# Redesigning a minibinder against tryptophan–tRNA ligase

The target was tryptophan–tRNA ligase.

Target sequence: MEKLTVTPWEVNGELNDSSYSKLVEKFGVDLINDNLISRINKISKGNLHPLLKRKVFFAHRELNLVLDDYENNRPFYLYTGRGPSGKMHIGHLLPFTFALWLQRTFNVNLFIQMTDDEKFLISGKEKNEIEKFTNDNILDIISLGFDPKKTHILADYRSAKVLYYYATDVAKHITVSTVKAVFGVNDSDNIGKVFFPSMQITPAFLFSALTGKKMRCLIPYAIDQDPYFRIARDVLPKLGYYKPSAIISKFLPALQGNSAKMSSSKTESAIFLDDSKAEVKKKLMKYAFSGGKDTLEEQRKYGANPDIDFAFLEYSFLEEDQGKVDRIYQDYKSGKMLSGEMKELAAEKISEFLESLKTKKEKMKDRVGEYMFDPEKIKLYS

Starting minibinder: EMTAREELFELFREFAERYKGDPEIYQFFAEIFLRYMDEYGDDEEGGERALRQFKLIIEIFDS

Predicted complex (target, then binder):
């Protein structure tokens, strides 16, 4: 096997990391424009999430209609998900900080689907192993500080009685041909893989179905997931529900500089939630892709590229003080700040986040049940 | 005979050559490729899943 190293920021000379405009056209989505940002900024009282400030969330489908509903006192709800195949790392958890910010800013209900059935169907793992990861991942997620009265964890196996009932409505409107073409299923796959998309789509209308009130759903997801939710947009109107809206992101950076290797260890590929401060610093110093220069003299003369630097990007996603982020950006870009100094700042910020999370997890161990899906709680909103 | 992961490498190499003059498109597909190589399993089933998902994104893009 030939070794291939791929770095997306090195194609055709100077890297351009700010534009997805051609991709927006190809996917048929809309860019988040200044008008939508202004509306969200007003609603959030100037407290935009770092992932929105940094244009990681950059595109949408009918986000304007969700904002219209909010501004006219019509409720909407959120849906996001997690496939519990293993320990979470910081890259898995960061999108949930955005979902939390949406919940708090708009004061809305949220489904978090744990696709334990999917992970059983696609892997050789036993159900009890997947259940352990599911429970661990739920604790990690709720420890971010979601509102227990407005957060509903849909663990697919534990919620199957309700989910299956509504998933068959979806399944009635999706052909095998569509599942093969859109969800990457072929004739050698088991029939569970064919059906699972129906379970995945169900939360996008479940709140409406349970309350009897037609309600928009806003789904934050990375752009490569858009084809799956386009099927939901085709099916849900046939069932009498709104097309789901979306707020769509780029990918978050990978620790090792997005190098493709056939045999890389997953332990060295990410910063895990249980990593110590020493482990975080070691991973950043040893493995983090740097936008800096090779020598002190070059760094001082030419500066770094913060826009491709893992340490800066992770710092910028976790630091809520935009003024501080902007100062560090300029210092790193100008050469005032060295790459080792940038990695030290990121190590401190990441470790602060992980330590805060560990403390919250200790408090949340006995409160998981408050977050678990209960259809009777949701029916009370009707 | 090529494994699914090897086939994915070759598919990306072909796509990268096709779009090397368009950095936005190249960058997007390189990020997809790297994510799928990292997030799916290293075994043949994981490679097959990664390959299928990458092909689906190409189909959207070529349509």
């Amino acid at each position: 096997m030939e070794k291939l190293t791929v770095t997306p920021w090195e194609v055709n000379g100077e890297l351009n990391d700010s534009s997805y405009s051609k991709l927006v056209e190809k996917f048929g989505v809309d860019l988040i424009n200044d008008n939508l940002i202004s509306r969200i900024n007003k609603i959030s009282k100037g407290n935009l999430h770092p992932l929105l400030k940094r244009k990681v969330f950059f595109a949408h489908r009918e986000l304007n209609l969700v904002l219209d509903d909010y501004e006219n006192n019509r409720p909407f709800y959120l849906y996001t998900g997690r496939g519990p195949s293993g320990k979470m790392h910081i890259g898995h958890l960061l999108p949930f900080t955005f979902a939390l910010w949406l919940q708090r800013t708009f004061n809305v209900n949220l489904f978090i689907q744990m696709t334990d059935d999917e992970k059983f169907l696609i892997s050789g793992k036993e159900k009890n192993e997947i259940e352990k990861f599911t429970n661990d991942n739920i604790l990690d997620i709720i420890s971010l500080g979601f509102d227990p009265k407005k957060t509903h964890i849909l663990a697919d196996y534990r919620s199957a009685k309700v989910l299956y009932y509504y998933a068959t409505d979806v399944a009635k409107h999706i052909t095998v041909s569509t599942v093969k073409a859109v969800f990457g299923v072929n004739d050698s796959d088991n029939i569970g893989k064919v059906f699972f998309p129906s379970m995945q789509i169900t939360p996008a209308f479940l709140f409406s179905a349970l309350t009897g009130k037609k309600m928009r759903c806003l789904i934050p997801y990375a752009i490569d997931q858009d084809p799956y939710f386009r099927i939901a947009r085709d099916v849900l109107p046939k069932l009498g529900y709104y097309k789901p809206s979306a707020i769509i992101s780029k990918f978050l950076p990978a620790l090792q500089g997005n190098s493709a290797k056939m045999s890389s260890s997953k332990t060295e590929s990410a910063i895990f939630l249980d990593d110590s401060k020493a482990e975080v610093k070691k991973k950043l110093m040893k493995y983090a892709f740097s936008g800096g220069k090779d020598t002190l003299e070059e760094q001082r003369k030419y500066g770094a590229n913060p826009d491709i630097d893992f340490a800066f990007l992770e710092y910028s996603f976790l630091e809520e003080d935009q003024g501080k982020v902007d100062r560090i950006y300029q210092d790193y870009k100008s050469g005032k700040m060295l790459s080792g100094e940038m990695k030290e700042l990121a190590a401190e910020k990441i470790s602060e986040f992980l330590e805060s999370l560990k403390t919250k997890k200790e408090k949340m161990k006995d409160r998981v049940g408050e977050y678990m899906f209960d259809p009777e709680k949701i029916k009370l909103y009707s | 005979e090529m494994t699914a992961r090897e086939e994915l490498f070759e598919l990306f190499r072909e796509f990268a050559e096709r779009y090397k003059g368009d950095p936005e498109i190249y960058q997007f597909f390189a990020e997809i490729f790297l994510r799928y190589m990292d997030e799916y399993g290293d075994d043949e089933e994981g490679g097959e899943r990664a390959l299928r998902q990458f092909k689906l994104i190409i189909e959207i893009f070529d349509s």

All structures and changes in binding came from prediction, with nothing measured experimentally.

## Step 1: E1M, R5E, Y26H

For the E1M, R5E and Y26H variant, binding was expected to be on par with the starting design's. Binder position 1 had no stable contact either way, while position 5 let go of target M262 and position 26 of target V11. The binder shifted, and its D42 formed a salt bridge with target K266, perhaps offsetting those losses. The starting design was kept.

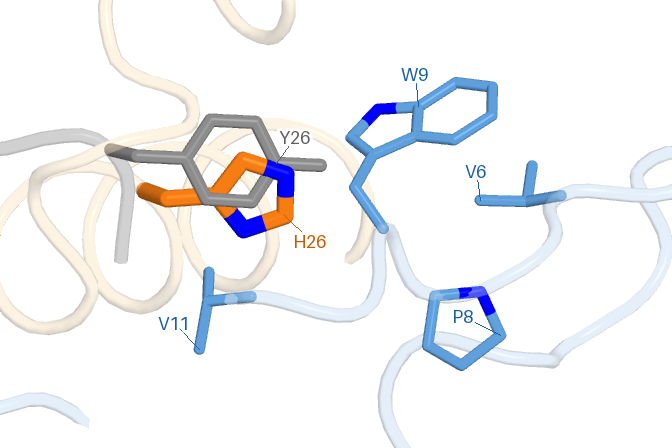
Y26H, with the old side chain in gray, the new in orange, and target V6, P8, W9 and V11 in blue. Throughout, dashed lines are the polar contacts of just the one model drawn; the description keeps to bonds found in a majority of the models.

## Step 2: I32L, F33S, L34N

Following I32L, F33S and L34N, predicted binding was greatly enhanced. In the binder's second helix, L32 kept target F251 and added D224, while S33 gave up most of the phenylalanine's packing. N34 traded nonpolar contacts for hydrogen bonds to the backbone of target S259 and K261. An amide plausibly suited that loop, although no swap was tested alone. All three were carried forward.

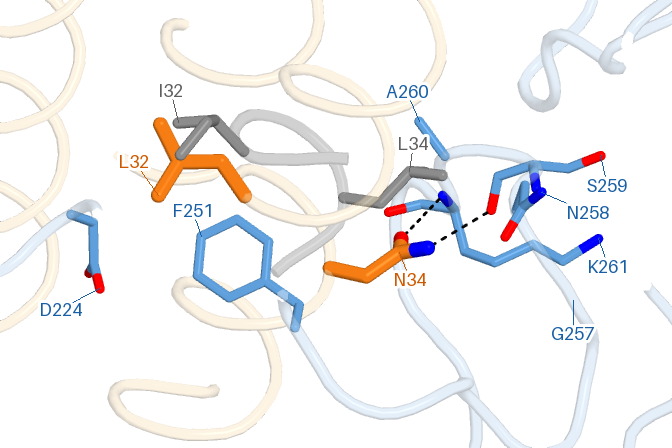
L34N and I32L with target D224, F251 and G257 through K261.

## Step 3: F9Y, E24L, E39A

For the F9Y, E24L and E39A variant, computed binding strength shrank against the best design so far. Binder Y9 lost target L4, and A39 only grazed the target, as the glutamate had. Leucine could not replace binder E24's hydrogen bonds to the backbone of target S21, K22 and L23, a likely cost. The pose moved, and the swaps were dropped.

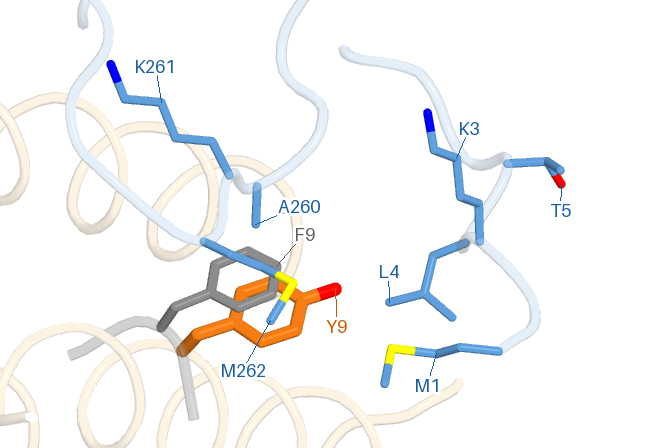
F9Y with target L4, A260, K261 and M262.

## Step 4: Y26I, F28L, R52K

The binder was changed by Y26I, F28L and R52K, and the modelled result was impaired binding. Binder Y26 had hydrogen-bonded to the backbone of target V6 and T7, whereas isoleucine retained only contact with V11. Binder L28 lost target F27 and I223, and K52 kept the salt bridge to target D189 but lost G184. Removing the aromatic rings may have loosened the fit. None was kept.

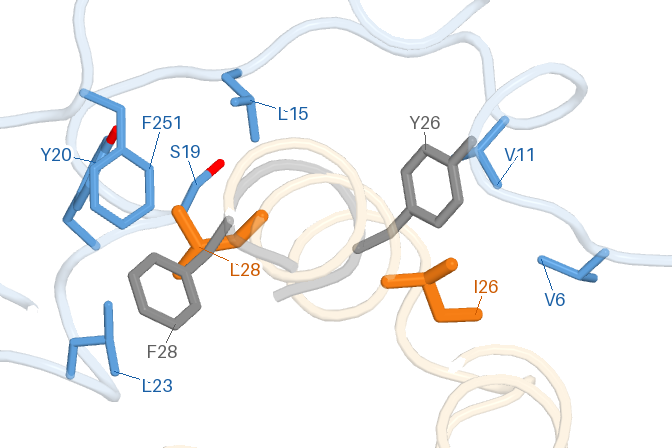
F28L and Y26I with target V6, V11, Y20, L23 and F251.

## Step 5: F9M, S33A

With F9M and S33A, binding was expected to be weaker than in the best design so far. Binder M9, in the first helix, still met target L4 and M262 but lost A260 and K261. Since binder S33 had little contact to lose, the missing ring seemed the likelier cause. Both swaps were discarded.

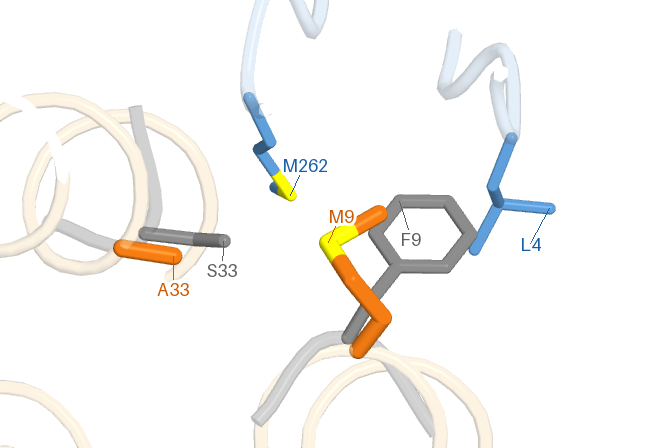
F9M and S33A with target L4 and M262, the old binder overlaid on the new pose.

## Step 6: Y40M, E45N, I57F

After Y40M, E45N and I57F, predicted binding was essentially unaltered. The larger F57, in the binder's third helix, reached target D224 and P227 as well as F27. Binder positions 40 and 45 withdrew from the patch around target I122, so gains and losses may have cancelled. The step 2 design stayed.

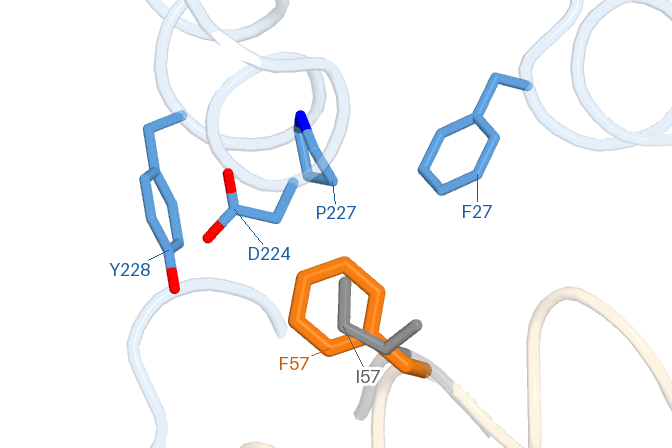
I57F with target F27, D224, P227 and Y228.

## Step 7: E31F, R49I, I60D

For the E31F, R49I and I60D variant, modelled binding strength fell sharply. Binder F31 spread over target F251, L252, P253 and N258 but lost a hydrogen bond to Y20, while binder I49 kept target I122. Binder I60 had rested against target K26 and F27, and a carboxylate probably suited that aromatic neighbour poorly. The swaps were set aside.

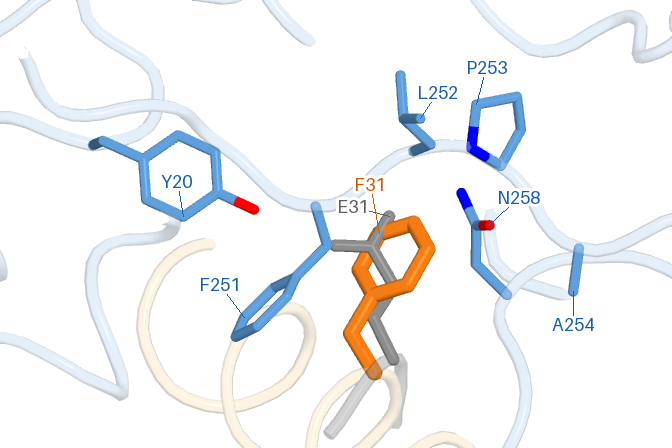
E31F with target Y20, F251, L252, P253 and N258.

## Step 8: Y26D, R52Q

The binder received Y26D and R52Q, and predicted binding suffered. Binder D26 held none of the tyrosine's contacts along target V6, T7, P8 and V11, and the pose shifted. Binder Q52 replaced the salt bridge to target D189 with a hydrogen bond. The tyrosine looked like the greater loss, and the pair was dropped.

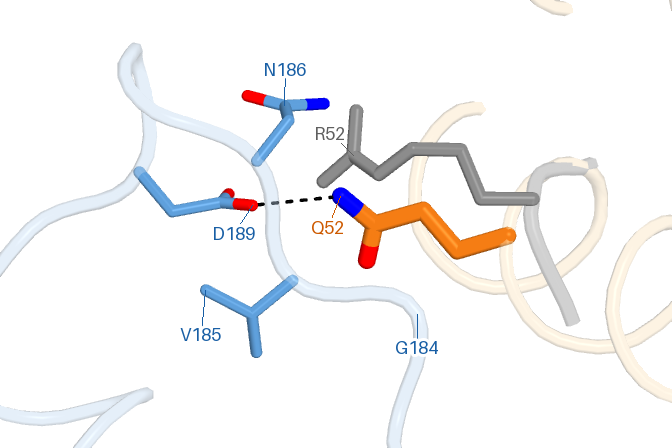
R52Q with target G184, V185, N186 and D189.

## Step 9: E24Y, Y26W, L32K

For the E24Y, Y26W and L32K variant, expected binding was far weaker than in the best design so far. The binder could not be placed reliably, so no new contacts could explain the result. The replaced residues had supplied both hydrogen bonds and packing, and they were retained.

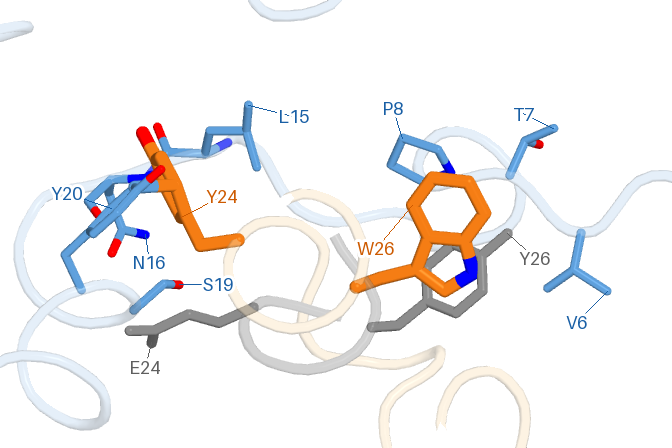
E24Y and Y26W with target V6, T7, P8, S19 and Y20.

## Step 10: R35L, D43P, E45T

Following R35L, D43P and E45T, computed binding was reduced. Binder L35 still touched target F251 but could not form arginine's salt bridge with D224. In a binder loop, P43 lost the hydrogen bond to the backbone of target G124. Binder T45 settled against target S123, apparently too little compensation. The step 2 design remained the best so far.

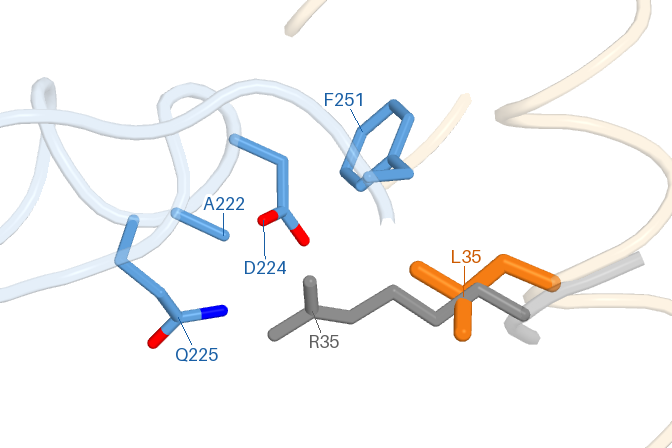
R35L with target A222, D224, Q225 and F251.

## Step 11: E31A, R52Q

For the E31A and R52Q variant, predicted binding strength grew. Binder A31 lost the hydrogen bond to target Y20 but fitted against F251 and N258. Neutral Q52 hydrogen-bonded to target D189 and removed a positive charge near target K193, possibly easing repulsion. R52Q had also appeared in step 8, suggesting that its partner swap mattered. Both were carried forward.

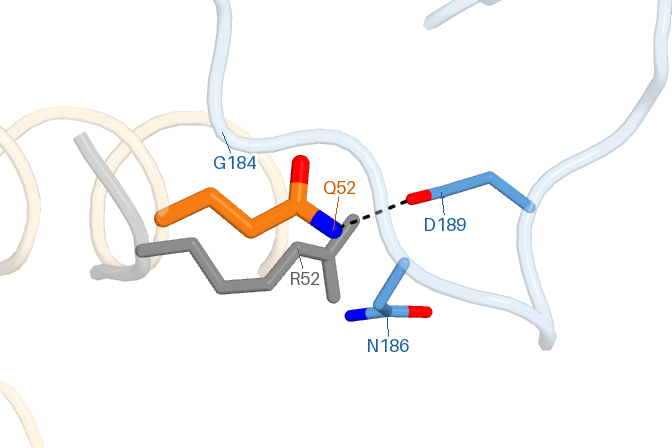
R52Q with target G184, N186 and D189.

## Step 12: Q27D, S33Y, R49Y

The binder was changed by Q27D, S33Y and R49Y, and modelled binding improved over the step 11 design. Binder position 27 left target W9 to hydrogen-bond with N258. Where serine had made no stable contact, binder Y33 lay against target A260 and K261 and bonded to the latter's backbone. Binder Y49 kept target I122 but lost a bond to the F183 backbone. A fuller grip on the target's N258 loop may have explained the gain. All three were kept.

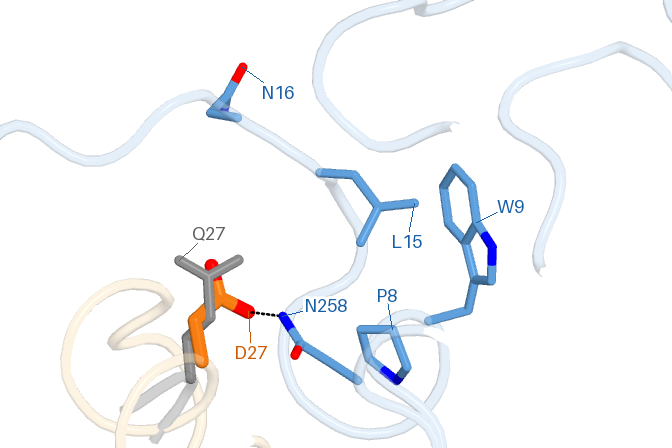
Q27D with target P8, W9, L15, N16 and N258.

## Step 13: R5E, L56V

With R5E and L56V, binding was expected to roughly match the best design so far. Binder position 5, previously unengaged, reached target M262 and the backbone of S263, while position 56 exchanged target F183 and G184 for V182. Binder Y33 lost target K261, perhaps cancelling any benefit. Neither swap was adopted.

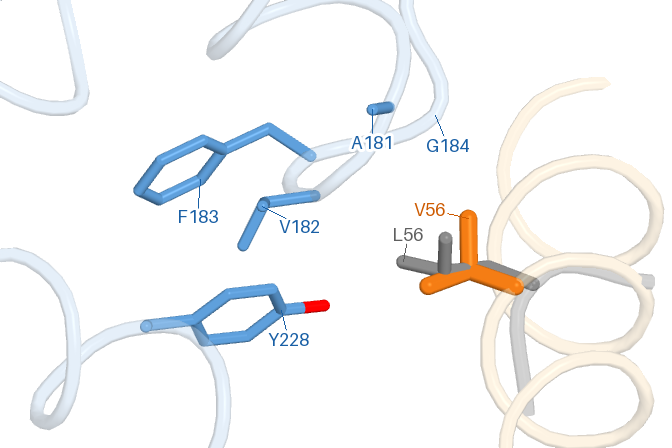
L56V with target V182, F183, G184 and Y228.

## The final design and what the target wants

The best design overall came from step 12 and was predicted to bind far better than the start. It carried Q27D, E31A, I32L, F33Y, L34N, R49Y and R52Q.

Final sequence: EMTAREELFELFREFAERYKGDPEIYDFFAALYNRYMDEYGDDEEGGEYALQQFKLIIEIFDS

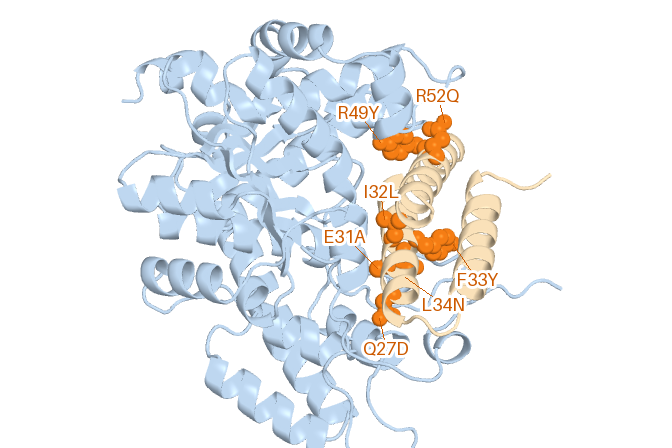
The final complex, with the target in pale blue, the binder in pale orange and side chains changed from the start as orange spheres.

The predictions favored a second helix that hydrogen-bonded to the target loop from Q256 to K261, through binder D27, Y33 and N34. Against target F251 they favored a small residue at binder position 31 and leucine at 32, and near target D189 they accommodated a neutral amide at binder position 52.

They also favored keeping the binder's aromatic F9, Y26 and F28 on largely nonpolar patches, E24 and D43 for bonds to the target backbone, R35 opposite target D224, and hydrophobic I60 beside target F27. Variants that replaced any of these in the step 2 design fared worse, so such swaps looked best avoided, as did a bulky ring at 31. Binder positions 5, 40, 56 and 57 appeared more tolerant. Because swaps always came in groups, each single-position preference remained an inference.